# Shaping a minibinder against a lipocalin-like protein

The target is a lipocalin-like domain-containing protein, of which this sequence may represent a single domain. Its binding site is a surface of β-strands bordered by loops, and the binder is a 93-residue miniprotein. All structures and outcomes here are computational predictions rather than measurements, and real binding may differ.

Target sequence: MKRIYFSTLVLMATTFLFSACKKSDDSSPNNKYKCTTCITKPEALSANDAISKGIYKGVLIGSTGTIKFNVANDNSTITATMVIDGTTVLLTSSVALISGQPYTAPFVGTLNGQTVTINFTVDVNGGNPTISSANIPGHPNAIFTLVKETSNALIECFVGTYSSTLPETGTFNIVLSRPLGKFGGIARADGSTKNSDVLGTIDANGFMKDDKGNKVATLSDDELSGTFQDSNGSTITVNGKRTL

Starting binder: MKFFDRDSVLSFAWLFARFKDKDGDGDTMRFQGPGFSLKAIYDYDDDGRARLRQVTVTYNDGSGERTRTFNFSDDDNSEAKSQLFALLLSLEQ

Predicted starting complex, target first:
Amino acid sequence: MKRIYFSTLVLMATTFLFSACKKSDDSSPNNKYKCTTCITKPEALSANDAISKGIYKGVLIGSTGTIKFNVANDNSTITATMVIDGTTVLLTSSVALISGQPYTAPFVGTLNGQTVTINFTVDVNGGNPTISSANIPGHPNAIFTLVKETSNALIECFVGTYSSTLPETGTFNIVLSRPLGKFGGIARADGSTKNSDVLGTIDANGFMKDDKGNKVATLSDDELSGTFQDSNGSTITVNGKRTL
Amino acid sequence: MKFFDRDSVLSFAWLFARFKDKDGDGDTMRFQGPGFSLKAIYDYDDDGRARLRQVTVTYNDGSGERTRTFNFSDDDNSEAKSQLFALLLSLEQ
């Protein structure tokens, strides 16, 4: 490994230097982030909009990531995909769905050779999706915000960072629906276990406002950014990217 | 960062723009929306500042009337608030 690493490092360093020289000519402001894996239309089938089958999407704070549940949306297997700090974890449920009943199941997978268990529950109509408990090795402080996607309302998930003149830095993770005009999730300061809610509206022009109507960011394509003042006069700067 | 207070519950009410009726009796606020009702219960600290303690949402889940209760503490309430957000968002659909 070390011999391969040294050879790879030398080759990568040479390539990086030439790429860096060429990349300096790409200072165009039009090089915006795009989520190449993100869908633009709801995956959820209309037949599932009022039942426990369907698609559920969420974000994590305490670790950065997303989760998507596929609860037999196309009458296939019952699965989830979690991305946590850049690592993809595939989970499955062996609990059968019973028509007309709530759905409650452990979703089980593996992270770095260790078992991951996420206990999912949702009402009979697909409402109130909840992770009642989770065992994610190395991530004991992860908290989820989880919503149902319907055939009429795409759910998008954003991860971001903030900084303030307090000073303070931290992360936020939100779910967002342009058709419903809302976003919501959680922020956490770096090195803290204390969270803050992130709630607001988004209009057709991509203007994001907090729960008091103050503009906090602008969403354009798969990126959001903004600068605003909090109630204490601190300047807050936010940047976020769509990841699901 | 905002600490949770009575104004934050009003923000949920205004964010979801579906209910305009508000009725209070000291330690309780009530809101009505399309297909749901919301009740918020407060207590007061020694300085007279209101502290949210409980939100109850009553709605129809497709098999009947359902009541969901969210409890709030003096500590971190962000998970309860995010779950309340998710419920109210689903009721807009």

At the outset, the binder's helix 2 lies across the target's strands, from I143 and T145 to the stretch between K182 and I186. Helix 1 sits beside target L199 and D211, while the binder's own sheet meets the target loop running from D123 to N128. Each step makes one or more replacements in the incumbent, the best design so far, and is judged against it.

## Helix 2 and the target's strands

Step 1. The model suggests that S82→A leaves affinity for the target about where it was. Binder S82, in helix 2, rests against target T145 and I186. Alanine lacks the hydroxyl and keeps only the contact with I186. The pose shifts, giving binder Y59 a hydrogen bond to target N128 and costing binder D61 its backbone bond to target N125. Either small side chain appears to fit, and the starting design remains the incumbent.

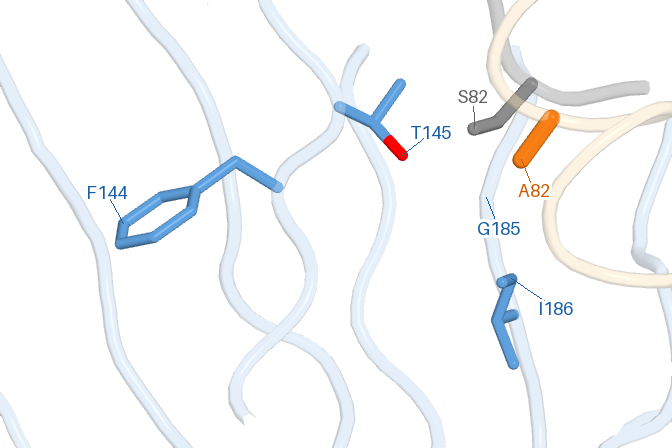
S82→A beside target T145 and I186, with the old side chain in gray, the new one in orange and target residues in blue. Each close-up shows one of several predicted models, with close polar atoms joined by dashes; the text goes by what most predictions agree on, which may be fewer bonds.

Step 2. With F4→N/S90→N in place, predicted binding rises. Position 4, in the binder's N-terminal loop, has no steady target contact with either residue at this stage. In helix 2, S90 only grazes target G127 and N128, whereas the longer asparagine lies against P129 and V147 and hydrogen-bonds to the backbone of K148. An amide is well suited to reaching an exposed backbone group. However, the pose also moves, and neither replacement is tested alone, so the gain belongs to the pair. Both are carried forward in the new incumbent.

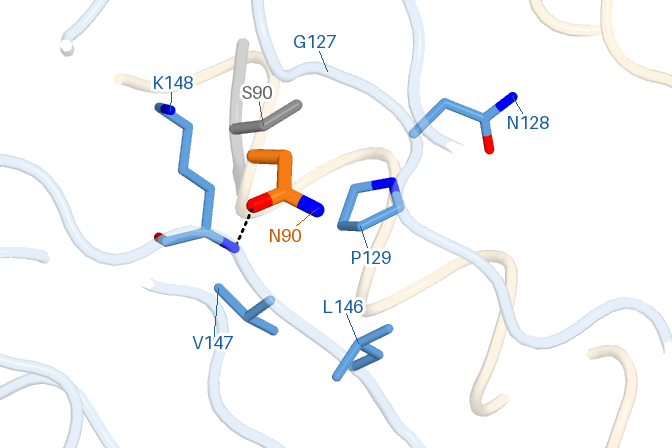
S90→N near target P129, V147 and K148.

Step 3. F85→N makes predicted binding deteriorate sharply relative to the incumbent. Binder F85, in the middle of helix 2, lies on target K182, F183, G184 and L199. Glycine has no side chain, so G184 plausibly leaves a shallow floor that a flat ring can cover. Asparagine is small and polar, a poor substitute for such a ring, and the model cannot place the variant with confidence. F85 stays.

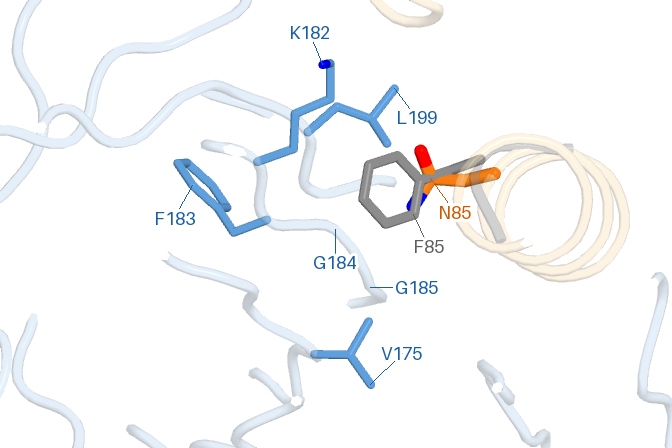
F85→N, laid onto the earlier design's pose, near target K182, F183, G184 and L199.

Step 4. Once R68→Q/N90→G is introduced, the modelled interaction persists essentially unaltered. In the binder's strand 5, glutamine preserves the hydrogen bond that R68 makes to target N128, though not the packing. Glycine at 90 gives up the contacts with target P129, V147 and K148, and the pose shifts. This is a reason for caution about step 2: either the N90 contacts contribute little, or something else here offsets their loss. The incumbent keeps R68 and N90.

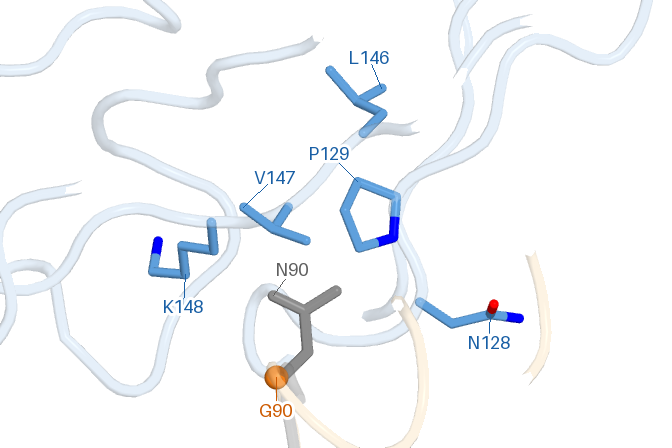
N90→G beside target P129, V147 and K148.

Step 5. The model suggests that F85→Y leaves affinity far lower than before. Tyrosine retains the ring that covers target G184 and L199 and adds only a hydroxyl, yet no reliable pose emerges. The site may lack room for the extra oxygen, or may bury it unfavorably. Aromatic character alone is evidently insufficient, and the replacement is dropped.

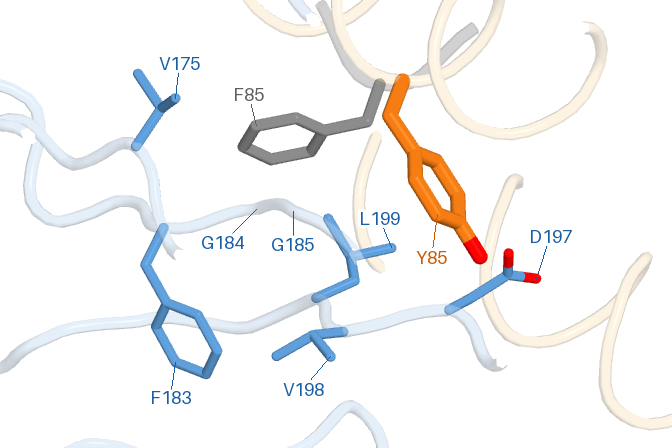
F85→Y among target F183, G184 and L199.

Step 6. With F85→L in place, predicted binding falls steeply. Leucine is nonpolar, like phenylalanine, but shorter and branched, and the modelled complex is again too uncertain to read. The patch formed by target K182, F183, G184 and L199 seems to select for shape as well as hydrophobicity. The incumbent is unchanged.

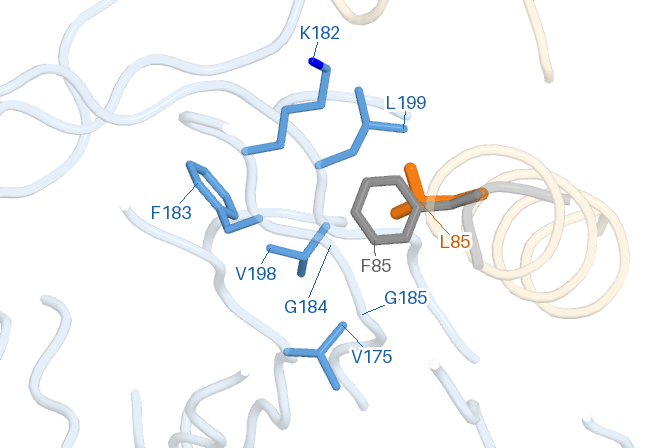
F85→L among target K182, F183, G184 and L199.

Step 7. For S78→Q/F85→M, computed binding is far worse than the incumbent's. Binder S78, early in helix 2, sits against target N195, S196 and D197, where glutamine would need more space. Methionine at 85 offers a flexible nonpolar chain in place of a rigid ring. With no trustworthy pose, the two effects cannot be separated, although the earlier results make the loss of F85 the likelier cause. Neither replacement is kept.

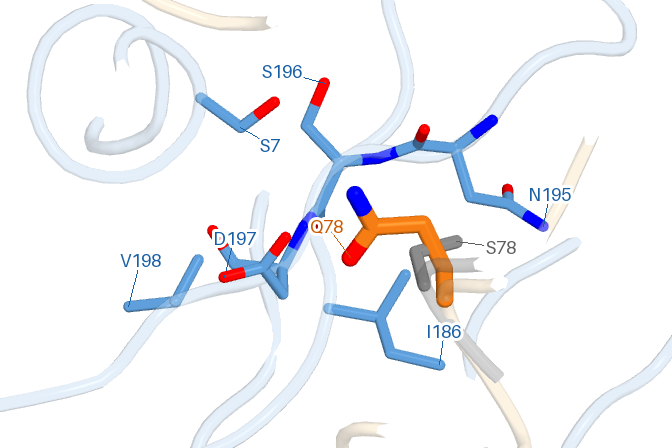
S78→Q, laid onto the earlier design's pose, near target N195, S196 and D197.

Step 8. Once K81→N is introduced, the predicted interaction remains much the same. Binder K81, in helix 2, forms a salt bridge with target D197. Asparagine stays against the same aspartate and hydrogen-bonds to it instead. In the shifted pose, binder M1 also meets target V198, and binder S82 meets target T145. A neutral donor appears to serve about as well as a positive charge, but without a gain the incumbent retains K81.

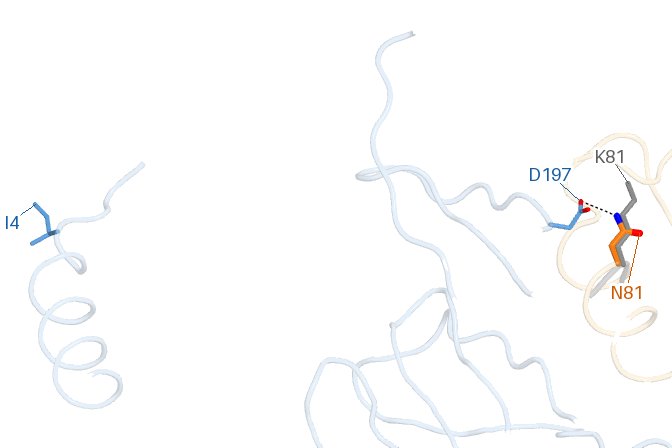
K81→N beside target D197.

## The binder's loops and helix 1

Step 9. The model suggests that D61→H leaves affinity roughly unchanged. Binder D61, in a loop, lies close to the like charge of target D123, touches V124 and hydrogen-bonds to N125 through its backbone. Histidine removes the apparent repulsion and still touches D123, but the pose shifts and loses the V124 contact and part of the bonding to N125. The repulsion may be mild, or its relief may be cancelled by these losses. D61 stays.

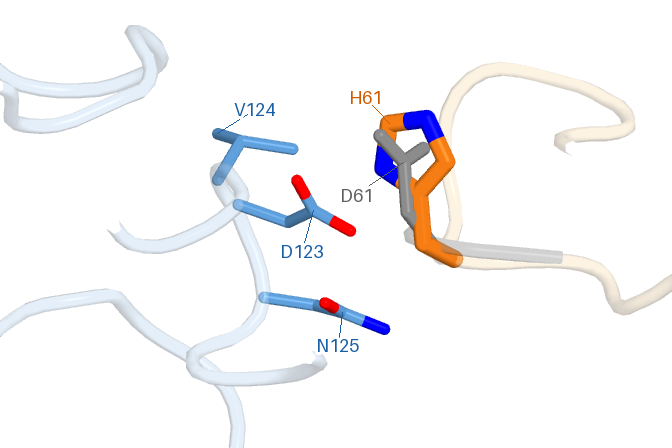
D61→H beside target D123, V124 and N125.

Step 10. With S11→G in place, predicted binding stays level. Binder S11, in helix 1, rests on target D211 and hydrogen-bonds to it, while glycine scarcely reaches it. As the pose adjusts, binder F3 gains contact with target V198, and binder D5 forms a salt bridge with target K212. The serine's bond thus looks dispensable, perhaps because these new contacts compensate. The incumbent keeps S11.

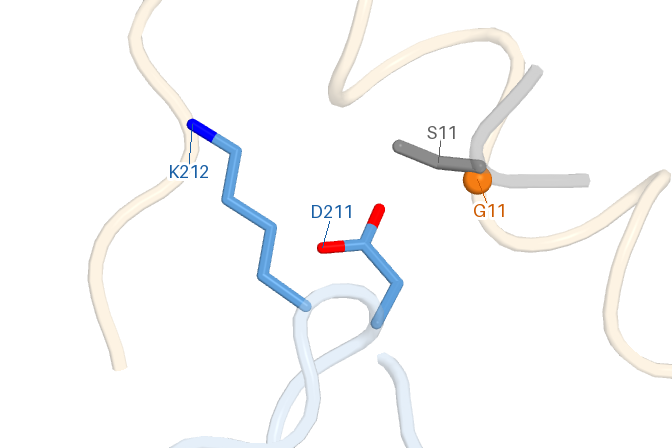
S11→G near target D211 and K212.

Step 11. R6→D improves predicted binding over the incumbent. Position 6 lies in the binder's N-terminal loop, and neither residue makes a steady contact with the target. The pose shifts, and the backbone of binder M1 gains a hydrogen bond to target S196. Reversing the charge may alter how the loop settles, but the contacts offer no direct explanation. D6 joins N4 and N90 in the new incumbent.

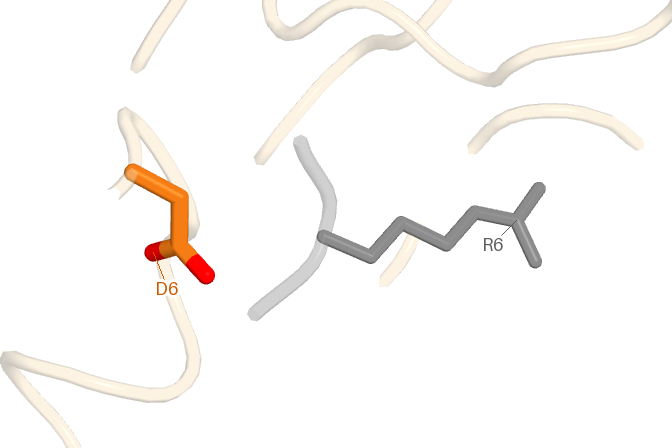
R6→D, with the old binder laid onto the new pose and no target residue close enough to be drawn.

## The central patch and its flanks

Step 12. Once R51→V/L89→F is introduced, the modelled interaction weakens. Position 51, in the binder's strand 4, has no steady target contact before or after. In helix 2, L89 fits against target V147, L180 and K182, and phenylalanine keeps these partners while also reaching I155. Meanwhile, binder W14 in helix 1 loses its hold on target D211 and G213. The larger ring may disturb the seating of the helices, though valine could also affect the binder's fold. The pair is discarded.

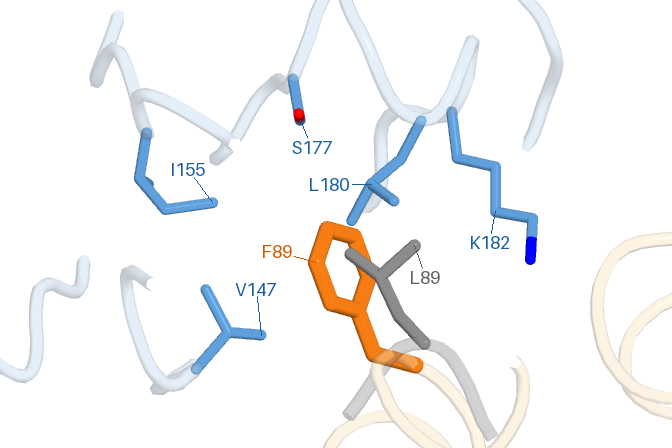
L89→F among target V147, I155, L180 and K182.

Step 13. The model suggests that D76→N/F85→L leaves affinity far below the incumbent's. Binder D76, in the loop before helix 2, touches target N195 and hydrogen-bonds to its backbone, a role asparagine could in principle fill. The variant, however, cannot be placed with confidence. Because F85→L alone had a similar effect in step 6, this result says little about position 76. Neither replacement is carried forward.

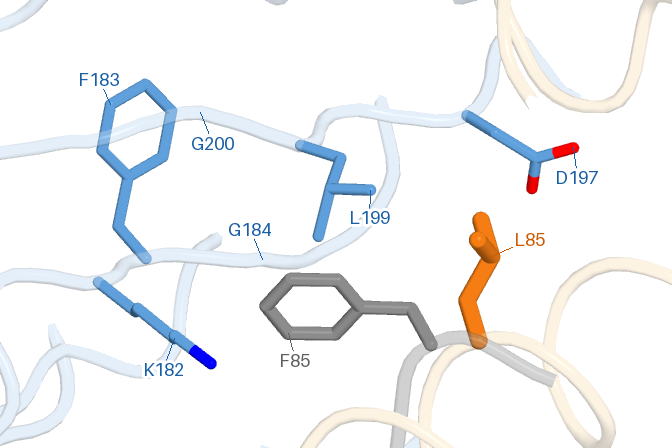
F85→L near target K182, F183, G184 and L199.

Step 14. With S11→R/E79→I in place, predicted binding falls. Arginine at 11 lies along target D211 and K212, but loses the serine's hydrogen bond and forms no salt bridge. Isoleucine at 79, in helix 2, rests on target I143 as the glutamate does. The pose shifts, so that binder N90 gains a bond to the backbone of target L146 and binder M1 loses its bond to target S196. Both replacements look complementary on paper, yet neither delivers a clear advantage, and the loss cannot be assigned to one of them. The incumbent stands.

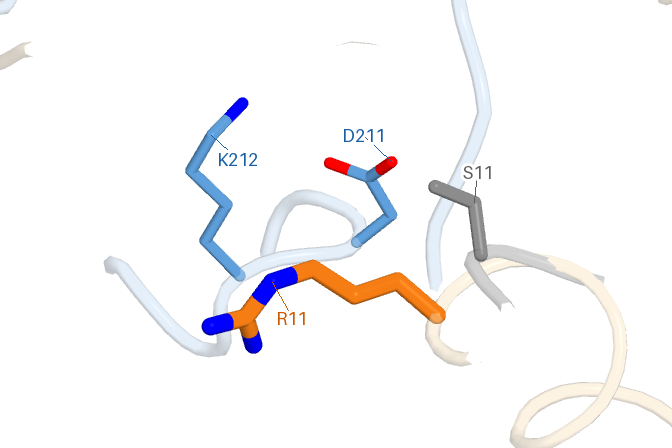
S11→R beside target D211 and K212.

Step 15. Under F3→Y/F85→Y, computed binding deteriorates severely. Binder F3, in the N-terminal loop, nestles among target F183, V198, D210, V216 and F228. Tyrosine leaves this largely nonpolar pocket and only brushes S196 and D197. Y85 remains over target G184 and L199 and hydrogen-bonds to the backbone of F183, but helix 1 is rearranged: binder S11 leaves target D211, and binder F12 leaves target L199. A new hydrogen bond is apparently poor compensation for this disruption. Since F85→Y is damaging on its own, the separate cost of F3→Y is unknown. Both are rejected.

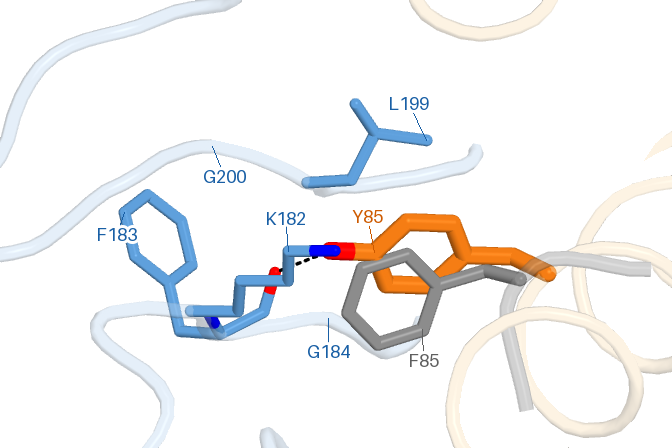
F85→Y against target K182, F183, G184 and L199.

## The resulting complex

The best design is the incumbent from step 11, carrying F4→N/R6→D/S90→N. It is predicted to bind better than the starting design, and its interface is modelled with confidence.

Final binder: MKFNDDDSVLSFAWLFARFKDKDGDGDTMRFQGPGFSLKAIYDYDDDGRARLRQVTVTYNDGSGERTRTFNFSDDDNSEAKSQLFALLLNLEQ

In this model, the binder's N-terminal loop is closely engaged. N4, which had no steady partner when introduced, now hydrogen-bonds to target D211 and the backbone of target L199, and binder K2 makes backbone bonds with target D230 and S231.

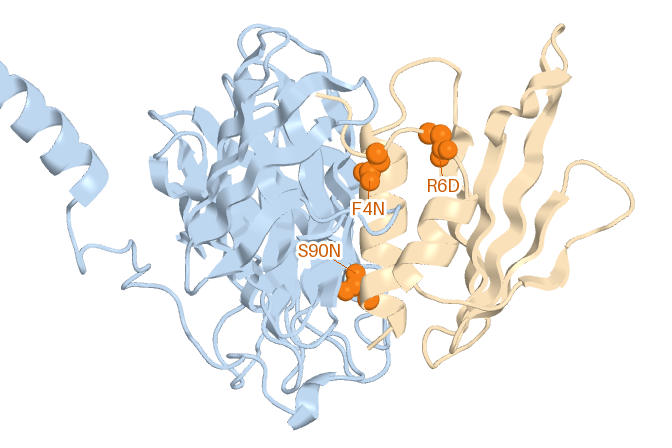
The final complex, with the target in pale blue, the binder in pale orange and the side chains that differ from the start as orange spheres.

## What the target asks of a binder

Above all, the predictions favor phenylalanine at binder position 85, over target K182, F183, G184 and L199. Every variant with asparagine, leucine, methionine or tyrosine there fares far worse. They also favor keeping F3 in its nonpolar pocket and leucine at 89, although the evidence for both comes from paired replacements.

At the periphery, the model prefers N4 and N90 as a pair, together with aspartate at 6. It accepts serine or alanine at 82, serine or glycine at 11, lysine or asparagine at 81, and aspartate or histidine at 61. The changes to avoid are any replacement of F85 tried here and the combinations R51→V/L89→F and S11→R/E79→I. Predicted affinity is best served by preserving the aromatic center and adjusting the polar residues around it.